# Side-chain swaps in a minibinder against a Myroides PEGA domain-containing protein

A lone tryptophan marks the binding site on the target, a PEGA domain-containing protein from Myroides. It sits in a loop between an aspartate and an asparagine, and shares the site with a largely hydrophobic helical stretch and another loop rich in charged residues. The binder is a helical miniprotein of 94 residues.

Target sequence: MAQLIVRRKKAVVDRNRNYSVFLDGDKIALIPNGEELTFNINAGKHIISAKVDWNSSNAIVFEVQENDIIHFTLSTANPFSAIYYTLVKPNKYLKFKLHSITK

Starting binder: SRTARRIAALLARHADVLERAVSDYHGRPVDLELQALVLDFIAGKFEEAAANGGLTADQLIRRFVSAILRFFGVDDDDIRERLVDYFQREYRRQ

The predicted pose of the binder on its target:
């Protein structure tokens, strides 16, 4: 088993709304603003993404070994950039970034 | 993009409806200069969204209303749906 950590950065945009976190196509969590969640996952290849309304994040394909700890951050743009992504690029409204891998 | 310009004009004509919803939700007045700047900014991006193709007027109105509410921190789905309904009906009347 490996560990997946997802931290949603504290933001003003959507502060009272939860984002749906998906792992391998399955919704695994609703993550509140500023929260961090930890999951046990199988070693191997995975894909992570997030959604709210018609909007979504980039998808990250990643691979972990046994006992790895992989940490992603999930963020929303500032209010002005959120306008742009809401209107023009709904699939880039949220952003997943790799923060760290600990072996 | 005539559709996007008509929608932007509609939202500008009913800016008081938007201001009222935002101020009622927060219990304080909206900065009217900031609201005007946001509406102008969104009008420009609305034309870009329409140019990216495939969106109906109903979908564009939903995106515009949602962007305004997200900017002003109105996280209430019922408020959003009522405003979307209102502007979709008003658009059909022009």
């Amino acid at each position: 088993m490996a560990q997946l950590i997802v931290r949603r950065k504290k933001a003003v945009v959507d502060r009272n709304r939860n984002y749906s976190v998906f792992l391998d196509g399955d919704k695994i969590a609703l993550i509140p603003n500023g929260e961090e969640l930890t999951f046990n996952i199988n070693a191997g290849k995975h894909i992570i993404s997030a959604k709210v309304d018609w909007n979504s994040s980039n998808a990250i394909v990643f691979e972990v070994q046994e006992n790895d700890i992989i940490h992603f951050t999930l963020s929303t743009a500032n209010p002005f950039s959120a306008i742009y992504y809401t209107l023009v690029k709904p699939n880039k409204y949220l952003k997943f970034k790799l923060h760290s891998i600990t072996k | 993009s005539r559709t996007a310009r008509r929608i932007a004009a509609l939202l500008a004509r009913h800016a008081d409806v938007l201001e009222r919803a935002v101020s009622d939700y927060h219990g304080r007045p909206v900065d009217l200069e900031l609201q005007a700047l946001v509406l102008d900014f969104i009008a420009g991006k609305f034309e870009e969204a329409a140019a990216n193709g495939g969106l109906t007027a109903d979908q564009l109105i939903r995106r515009f209303v949602s962007a305004i509410l997200r900017f002003f921190g109105v996280d209430d789905d019922d408020i959003r749906e009522r405003l979307v309904d209102y502007f979709q009906r008003e658009y059909r009347r022009q």

All structures and changes in binding described here are predictions, and none has been measured. In the starting model, binder helices 2 and 3 lie against the target's helical stretch, from Pro79 to Val88. Helix 3 also meets target Trp54, while the following loop and helix 4 face target Arg17 and its surroundings. Each variant is compared with its parent, the best design up to that point.

## Phe41Met

Phe41, on binder helix 2, rests against target Ile83. With methionine in its place, the variant underperforms in silico and is set aside. It has no reliable modelled placement, so contacts cannot explain the result. In this parent, a flexible chain may support the interface less well than a rigid ring.

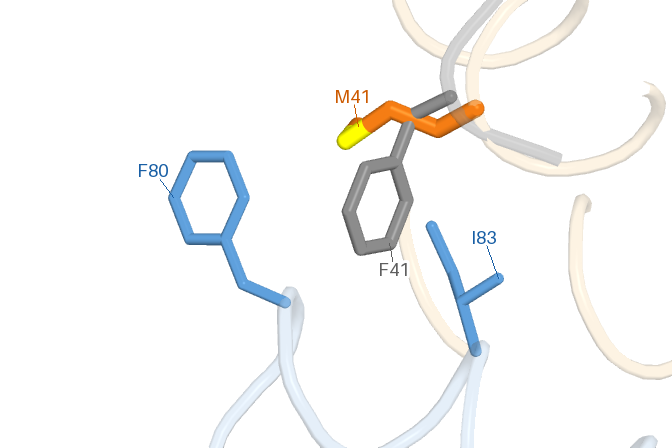
Phe41Met, with the old side chain in gray, the new one in orange, and target Phe80 and Ile83 in blue. These views use one predicted model apiece and draw its polar contacts as dashes; the text counts only contacts that most of the models share.

## Ser66Thr

Ser66, on binder helix 3, lies against target Trp54. A swap to threonine is predicted to improve binding, and the variant becomes the parent. Thr66 keeps the tryptophan contact and also reaches target Thr86. Its extra methyl group probably fills a little space between the two without sacrificing the hydroxyl.

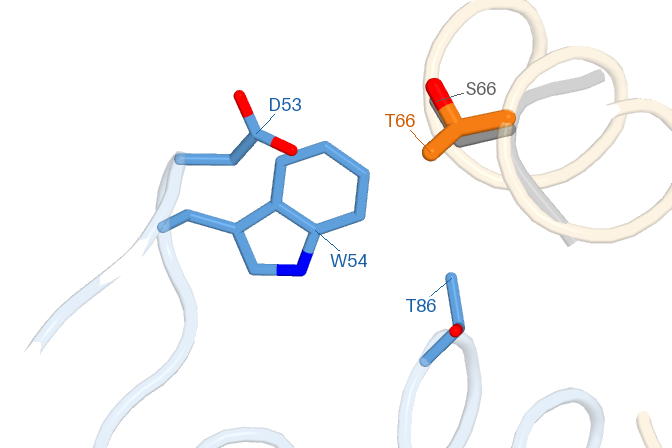
Ser66Thr beside target Asp53, Trp54 and Thr86.

## Gln35Asp and Phe46Leu

Neither Gln35 nor Phe46, both on binder helix 2, makes lasting contact with the target. Changing them to aspartate and leucine gives a far poorer predicted binder, with no settled position on the target. The new charge or the altered packing might disturb the helix, but the two effects cannot be separated.

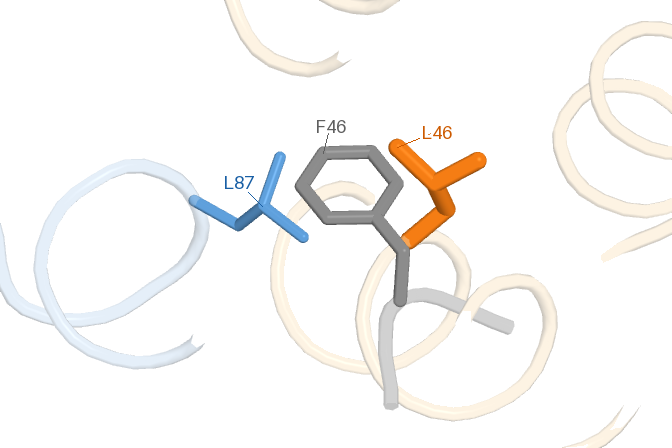
Phe46Leu, shown with target Leu87.

## Ala49Leu

In the parent, Ala49 of binder helix 2 only grazes target Val88. Enlarging it to leucine is expected to hurt, so alanine stays. Leu49 does pack against target Leu87, but an added hydrophobic contact need not be a net gain. Its bulk may keep the neighbouring side chains from seating well.

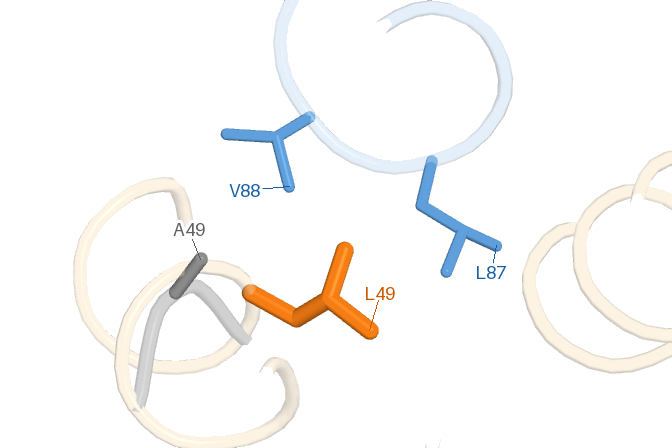
Ala49Leu near target Leu87 and Val88.

## Phe41Asp

This swap puts a carboxylate where the ring of binder Phe41 meets target Ile83. The variant is expected to be a weaker binder and is not kept. Asp41 has no persistent partner, and binder Ile42 loses target Leu87. Farther off, binder Asp75 moves away from target Asp14 and gains a hydrogen bond to Asn16. A short, charged side chain probably suits this nonpolar patch poorly, since burying it means shedding water for little return.

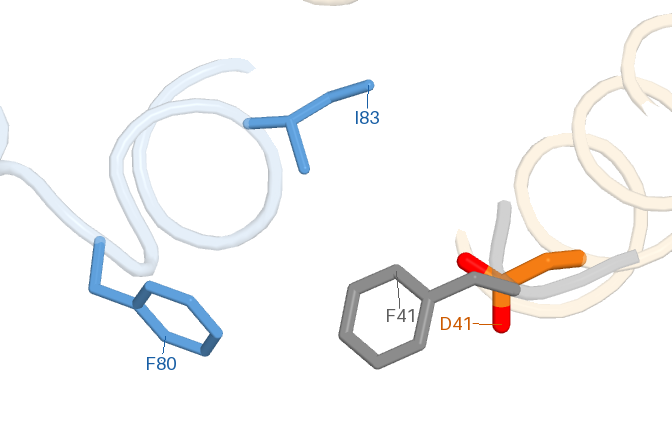
Phe41Asp with target Phe80 and Ile83.

## Arg80Asp

Arg80, on binder helix 4, forms a salt bridge with target Asp53 while lying near the like charge of target Arg17. Reversing its charge is predicted to impair binding severely. No dependable arrangement of the complex emerges. A likely reading is that aspartate trades the bridge for repulsion from Asp53, and that any attraction to Arg17 fails to compensate.

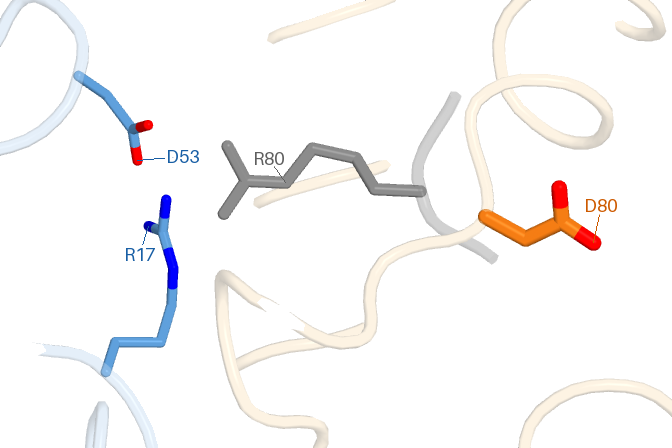
Arg80Asp laid onto the parent's pose, with target Arg17 and Asp53.

## Asp75His

Asp75 sits in the binder loop between helices 3 and 4. It packs against target Asp14, Asn16 and Arg17 and hydrogen-bonds to the backbone of Arg15 and Asn16, although Asp14 carries the same charge. The histidine variant underperforms by a wide margin in silico, and its placement is uncertain. A compact carboxylate is well suited to accepting bonds from neighbouring backbone amides, a geometry that the ring probably cannot copy.

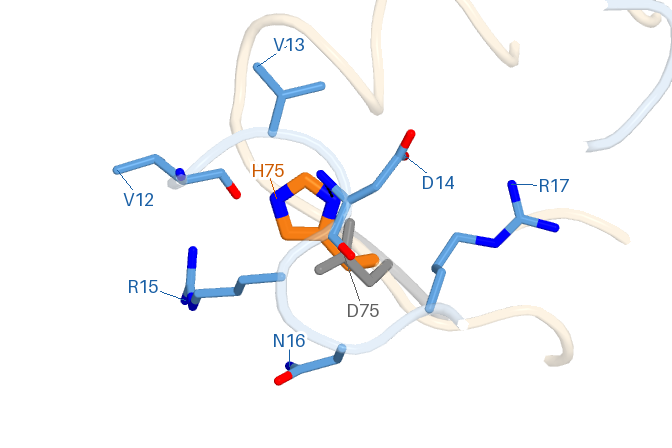
Asp75His beside the target segment from Val12 to Arg17.

## Arg63Tyr

Arg63, on binder helix 3, leans on target Trp54 and hydrogen-bonds to the backbone of target Leu87. Tyrosine here makes a much poorer predicted binder. The new contacts cannot be assigned, but a stiff aromatic side chain may be unable to lie along the tryptophan and reach a backbone carbonyl at once, as arginine can.

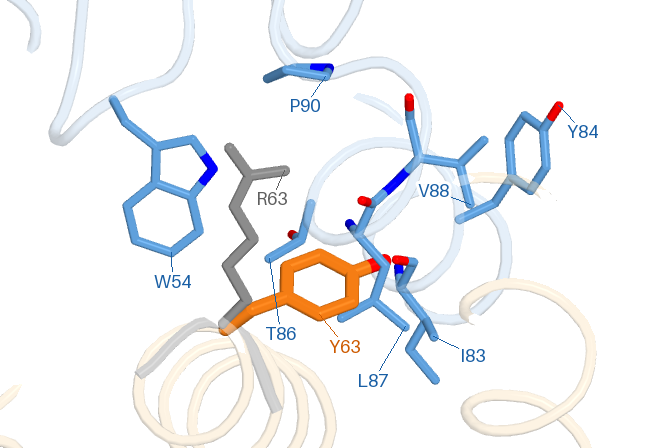
Arg63Tyr superimposed on the parent's pose, among target residues including Trp54, Leu87 and Pro90.

## Arg70His and Arg80Gln

Arg70, on binder helix 3, forms a salt bridge with target Asp53, hydrogen-bonds to Asn55, Thr86 and Tyr93, and packs against that tyrosine. Here it becomes histidine, while binder Arg80, the other partner of Asp53, becomes glutamine. The pair is expected to hurt greatly, and the model offers no clear binding mode. Loss of positive charge around Asp53 is a plausible cause, though neither swap can be singled out.

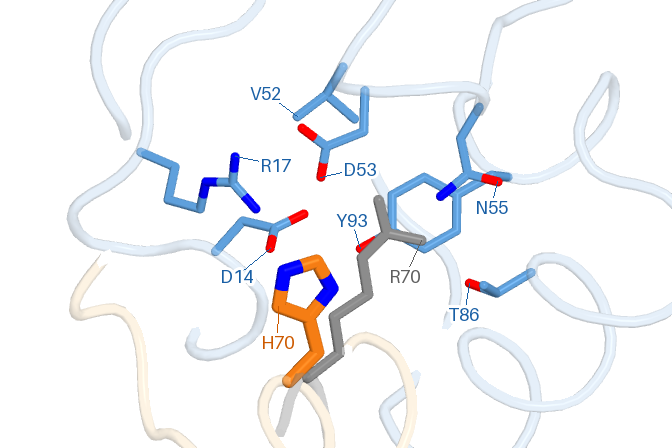
Arg70His among target residues including Asp53, Asn55, Thr86 and Tyr93.

## Phe64Trp and Arg80Asp

Phe64, on binder helix 3, contacts target Leu87. This variant enlarges it to tryptophan and also puts aspartate in place of binder Arg80, which pairs with target Asp53. A far weaker binder is expected, and its position on the target is unresolved. Arg80Asp is very costly alone, so the result says little about the tryptophan.

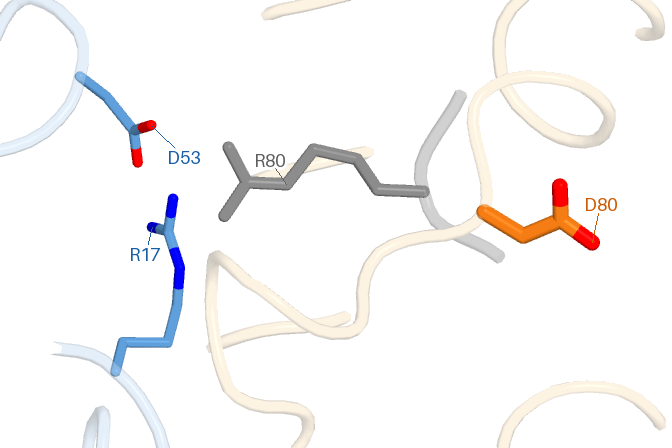
Arg80Asp from the double variant, overlaid on the parent's pose with target Arg17 and Asp53.

## Arg70Gly and Arg80Pro

The binder arginines that pair with target Asp53 now become glycine and proline. In silico, the variant underperforms heavily and finds no well-defined seat on the target. Neither replacement can form a salt bridge, and both tend to destabilize helices, so the damage may involve the fold as well as the interface.

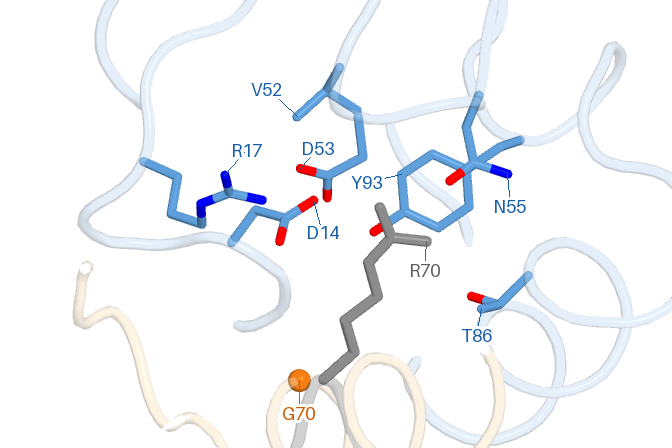
Arg70Gly laid onto the parent's pose, with target residues including Asp53, Asn55 and Tyr93.

## Phe41Leu and Arg80Trp

Leucine replaces binder Phe41 next to target Ile83, and tryptophan replaces binder Arg80 opposite target Asp53. Together they are predicted to impair binding sharply. There is no trustworthy structure to inspect. The loss fits a need for the Arg80 salt bridge, but the leucine may contribute too.

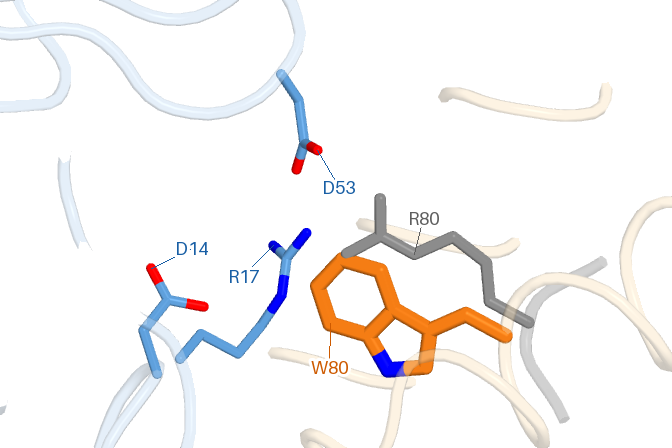
Arg80Trp near target Asp14, Arg17 and Asp53.

## Arg80Tyr

Binder Arg80, which bridges to target Asp53 close to Arg17, is swapped alone for tyrosine. The result is a far poorer predicted binder, leaving Ser66Thr as the only swap in the parent. Tyr80 makes no sustained target contact. Binder Asp77 also loses its salt bridge to target Arg17, and binder Ala67 its contact with Ile83, although binder Arg70 gains a bridge to target Asp14. This suggests that Arg80 both pairs with Asp53 and helps to keep nearby contacts aligned.

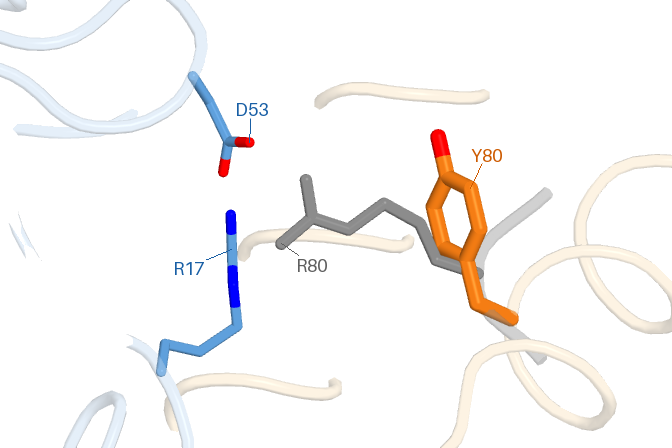
Arg80Tyr with target Arg17 and Asp53.

## Asp75Lys

Binder Asp75 bonds to the backbone of target Arg15 and Asn16, close to the negative charge of Asp14. Lysine at this position is expected to hurt badly, and the modelled complex is too uncertain to interpret. Lysine could attract Asp14, but its charged amine cannot accept hydrogen bonds and may be repelled by target Arg17.

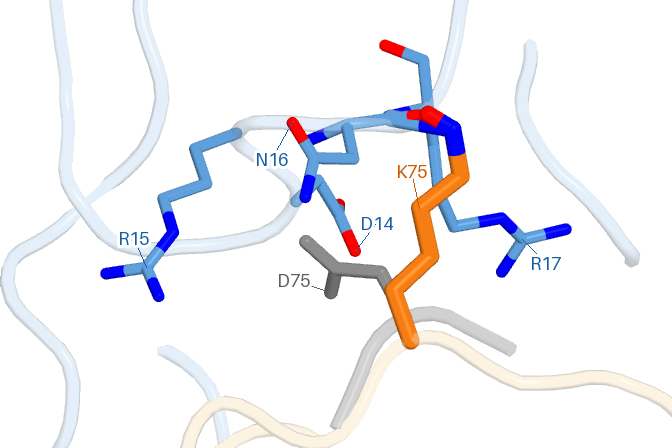
Asp75Lys beside target Asp14, Arg15, Asn16 and Arg17.

## Phe46Ala

Phe46, which has no regular contact with the target from binder helix 2, is cut back to alanine. This variant outperforms its parent by a wide margin in silico and replaces it. Ala46 does not engage the target either, but binder Glu48 gains a hydrogen bond to target Tyr84, and binder Asn52 gains one to the backbone of Val88. The benefit appears indirect, perhaps because removing the ring lets the helix settle differently. The earlier leucine retained more bulk and came with Gln35Asp, so its result does not contradict this reading.

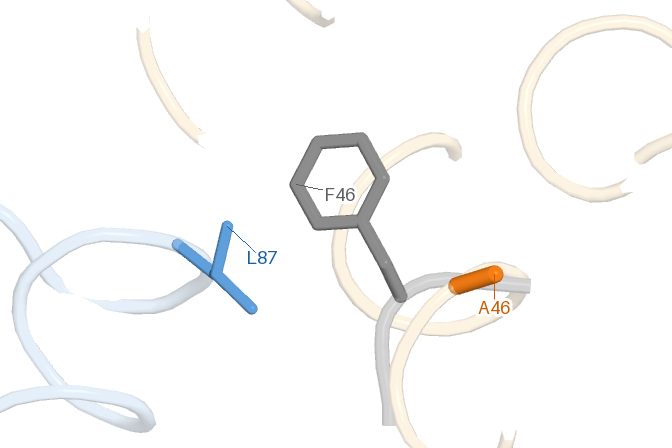
Phe46Ala, shown with target Leu87.

## Phe41Met alongside Ala46

In the current parent, binder Phe41 touches target Phe80 as well as Ile83. Methionine is now predicted to improve binding and is carried forward. Met41 keeps both partners, while the hydrogen bond from binder Glu48 to target Tyr84 disappears, so the contacts do not account for the gain. The same swap underperforms in the starting design, which suggests that methionine's fit depends on the surroundings created by Thr66, Ala46 or both.

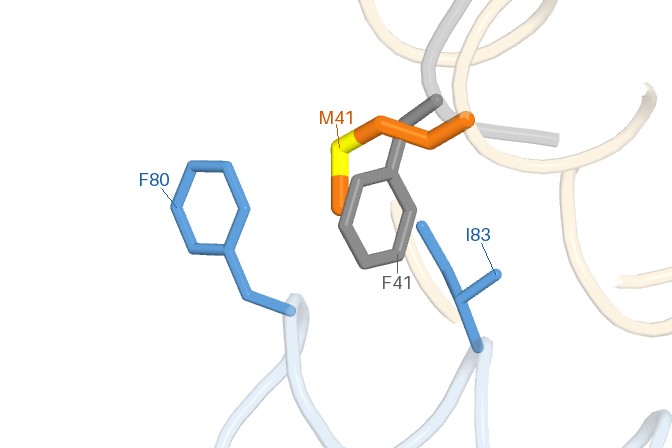
Phe41Met against target Phe80 and Ile83.

## Lys45Ala and Phe64Ala

Lys45, on binder helix 2, lies against target Tyr84, and Phe64, on helix 3, against target Leu87. Reducing both to alanine gives a better predicted binder, which becomes the parent. Ala45 packs against Leu87, which Ala64 only brushes and binder Ala67 no longer contacts. Binder Ile42 gains target Ile83, and binder Glu48 both packs against and hydrogen-bonds to Tyr84. Smaller side chains may let helix 2 fit more closely, but the credit belongs to the pair.

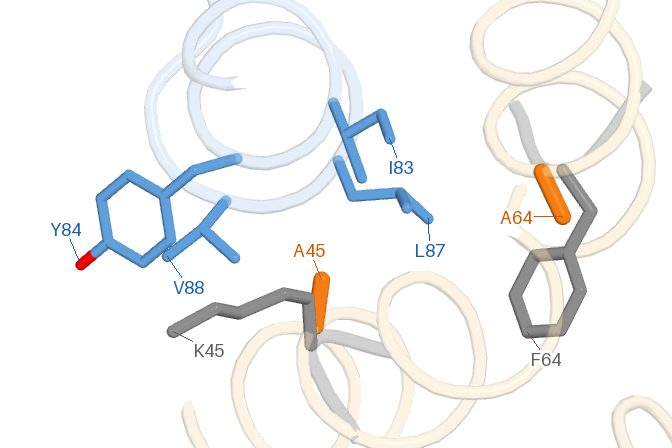
Lys45Ala and Phe64Ala with target Ile83, Tyr84, Leu87 and Val88.

## Asp75Gly

Glycine removes the side chain with which binder Asp75 holds the target loop from Asp14 to Arg17. The variant is expected to be a weaker binder, and aspartate is retained. Gly75 only skims Arg17. Elsewhere, binder Tyr25 gains a hydrogen bond to target Asn16, binder Ala49 and Arg70 reach target Leu87 and Val13 respectively, and binder Ile42 loses Leu87. The new contacts apparently cannot replace the bonds to the backbone. Glycine may cost less than histidine or lysine because it forces no bulk against the loop.

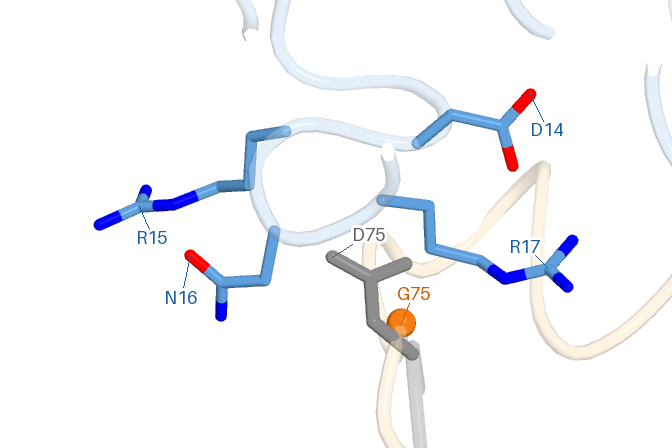
Asp75Gly next to target Asp14, Arg15, Asn16 and Arg17.

## The resulting design

The best design of the series combines Phe41Met, Lys45Ala, Phe46Ala, Phe64Ala and Ser66Thr. It is a far better predicted binder than the start, and its modelled interface is well defined.

Final binder: SRTARRIAALLARHADVLERAVSDYHGRPVDLELQALVLDMIAGAAEEAAANGGLTADQLIRRAVTAILRFFGVDDDDIRERLVDYFQREYRRQ

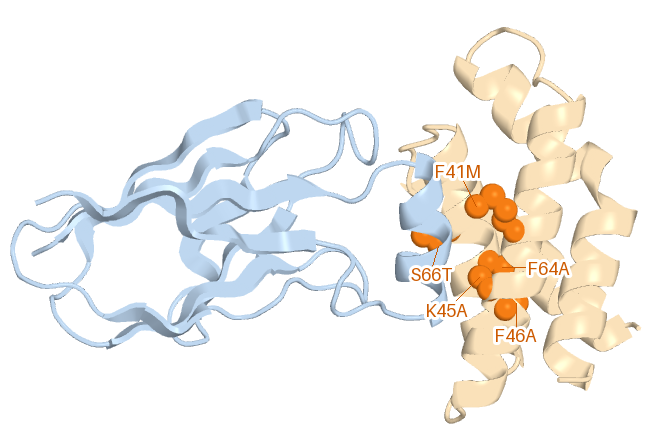
The whole final complex, with the target in pale blue, the binder in pale orange, and side chains that differ from the start as orange spheres.

## What the target asks of a binder

At the target's loops, the predictions favor specific polar side chains. Binder Arg70 and Arg80 pair with target Asp53, binder Asp75 holds the backbone of target Arg15 and Asn16, and binder Arg63 spans target Trp54 and the Leu87 backbone. Every variant that alters one of these is a poorer predicted binder, although Arg70 is never changed alone. Beside Trp54, threonine is preferred to serine at binder position 66.

Along the target's helical stretch, the predictions favor nonpolar contact without excess bulk. Binder Met41, Ile42, Ala67 and Phe71 cover this surface, though only position 41 is varied, and methionine is preferred there only once Thr66 and Ala46 are present. Alanine is favored at binder positions 46 and 49, and at 45 and 64 as a pair, with binder Glu48 meeting target Tyr84.

The models argue against a negative charge at binder position 41, leucine at 49, tyrosine at 63, a larger or positive side chain at 75, and an acidic or aromatic one at 80.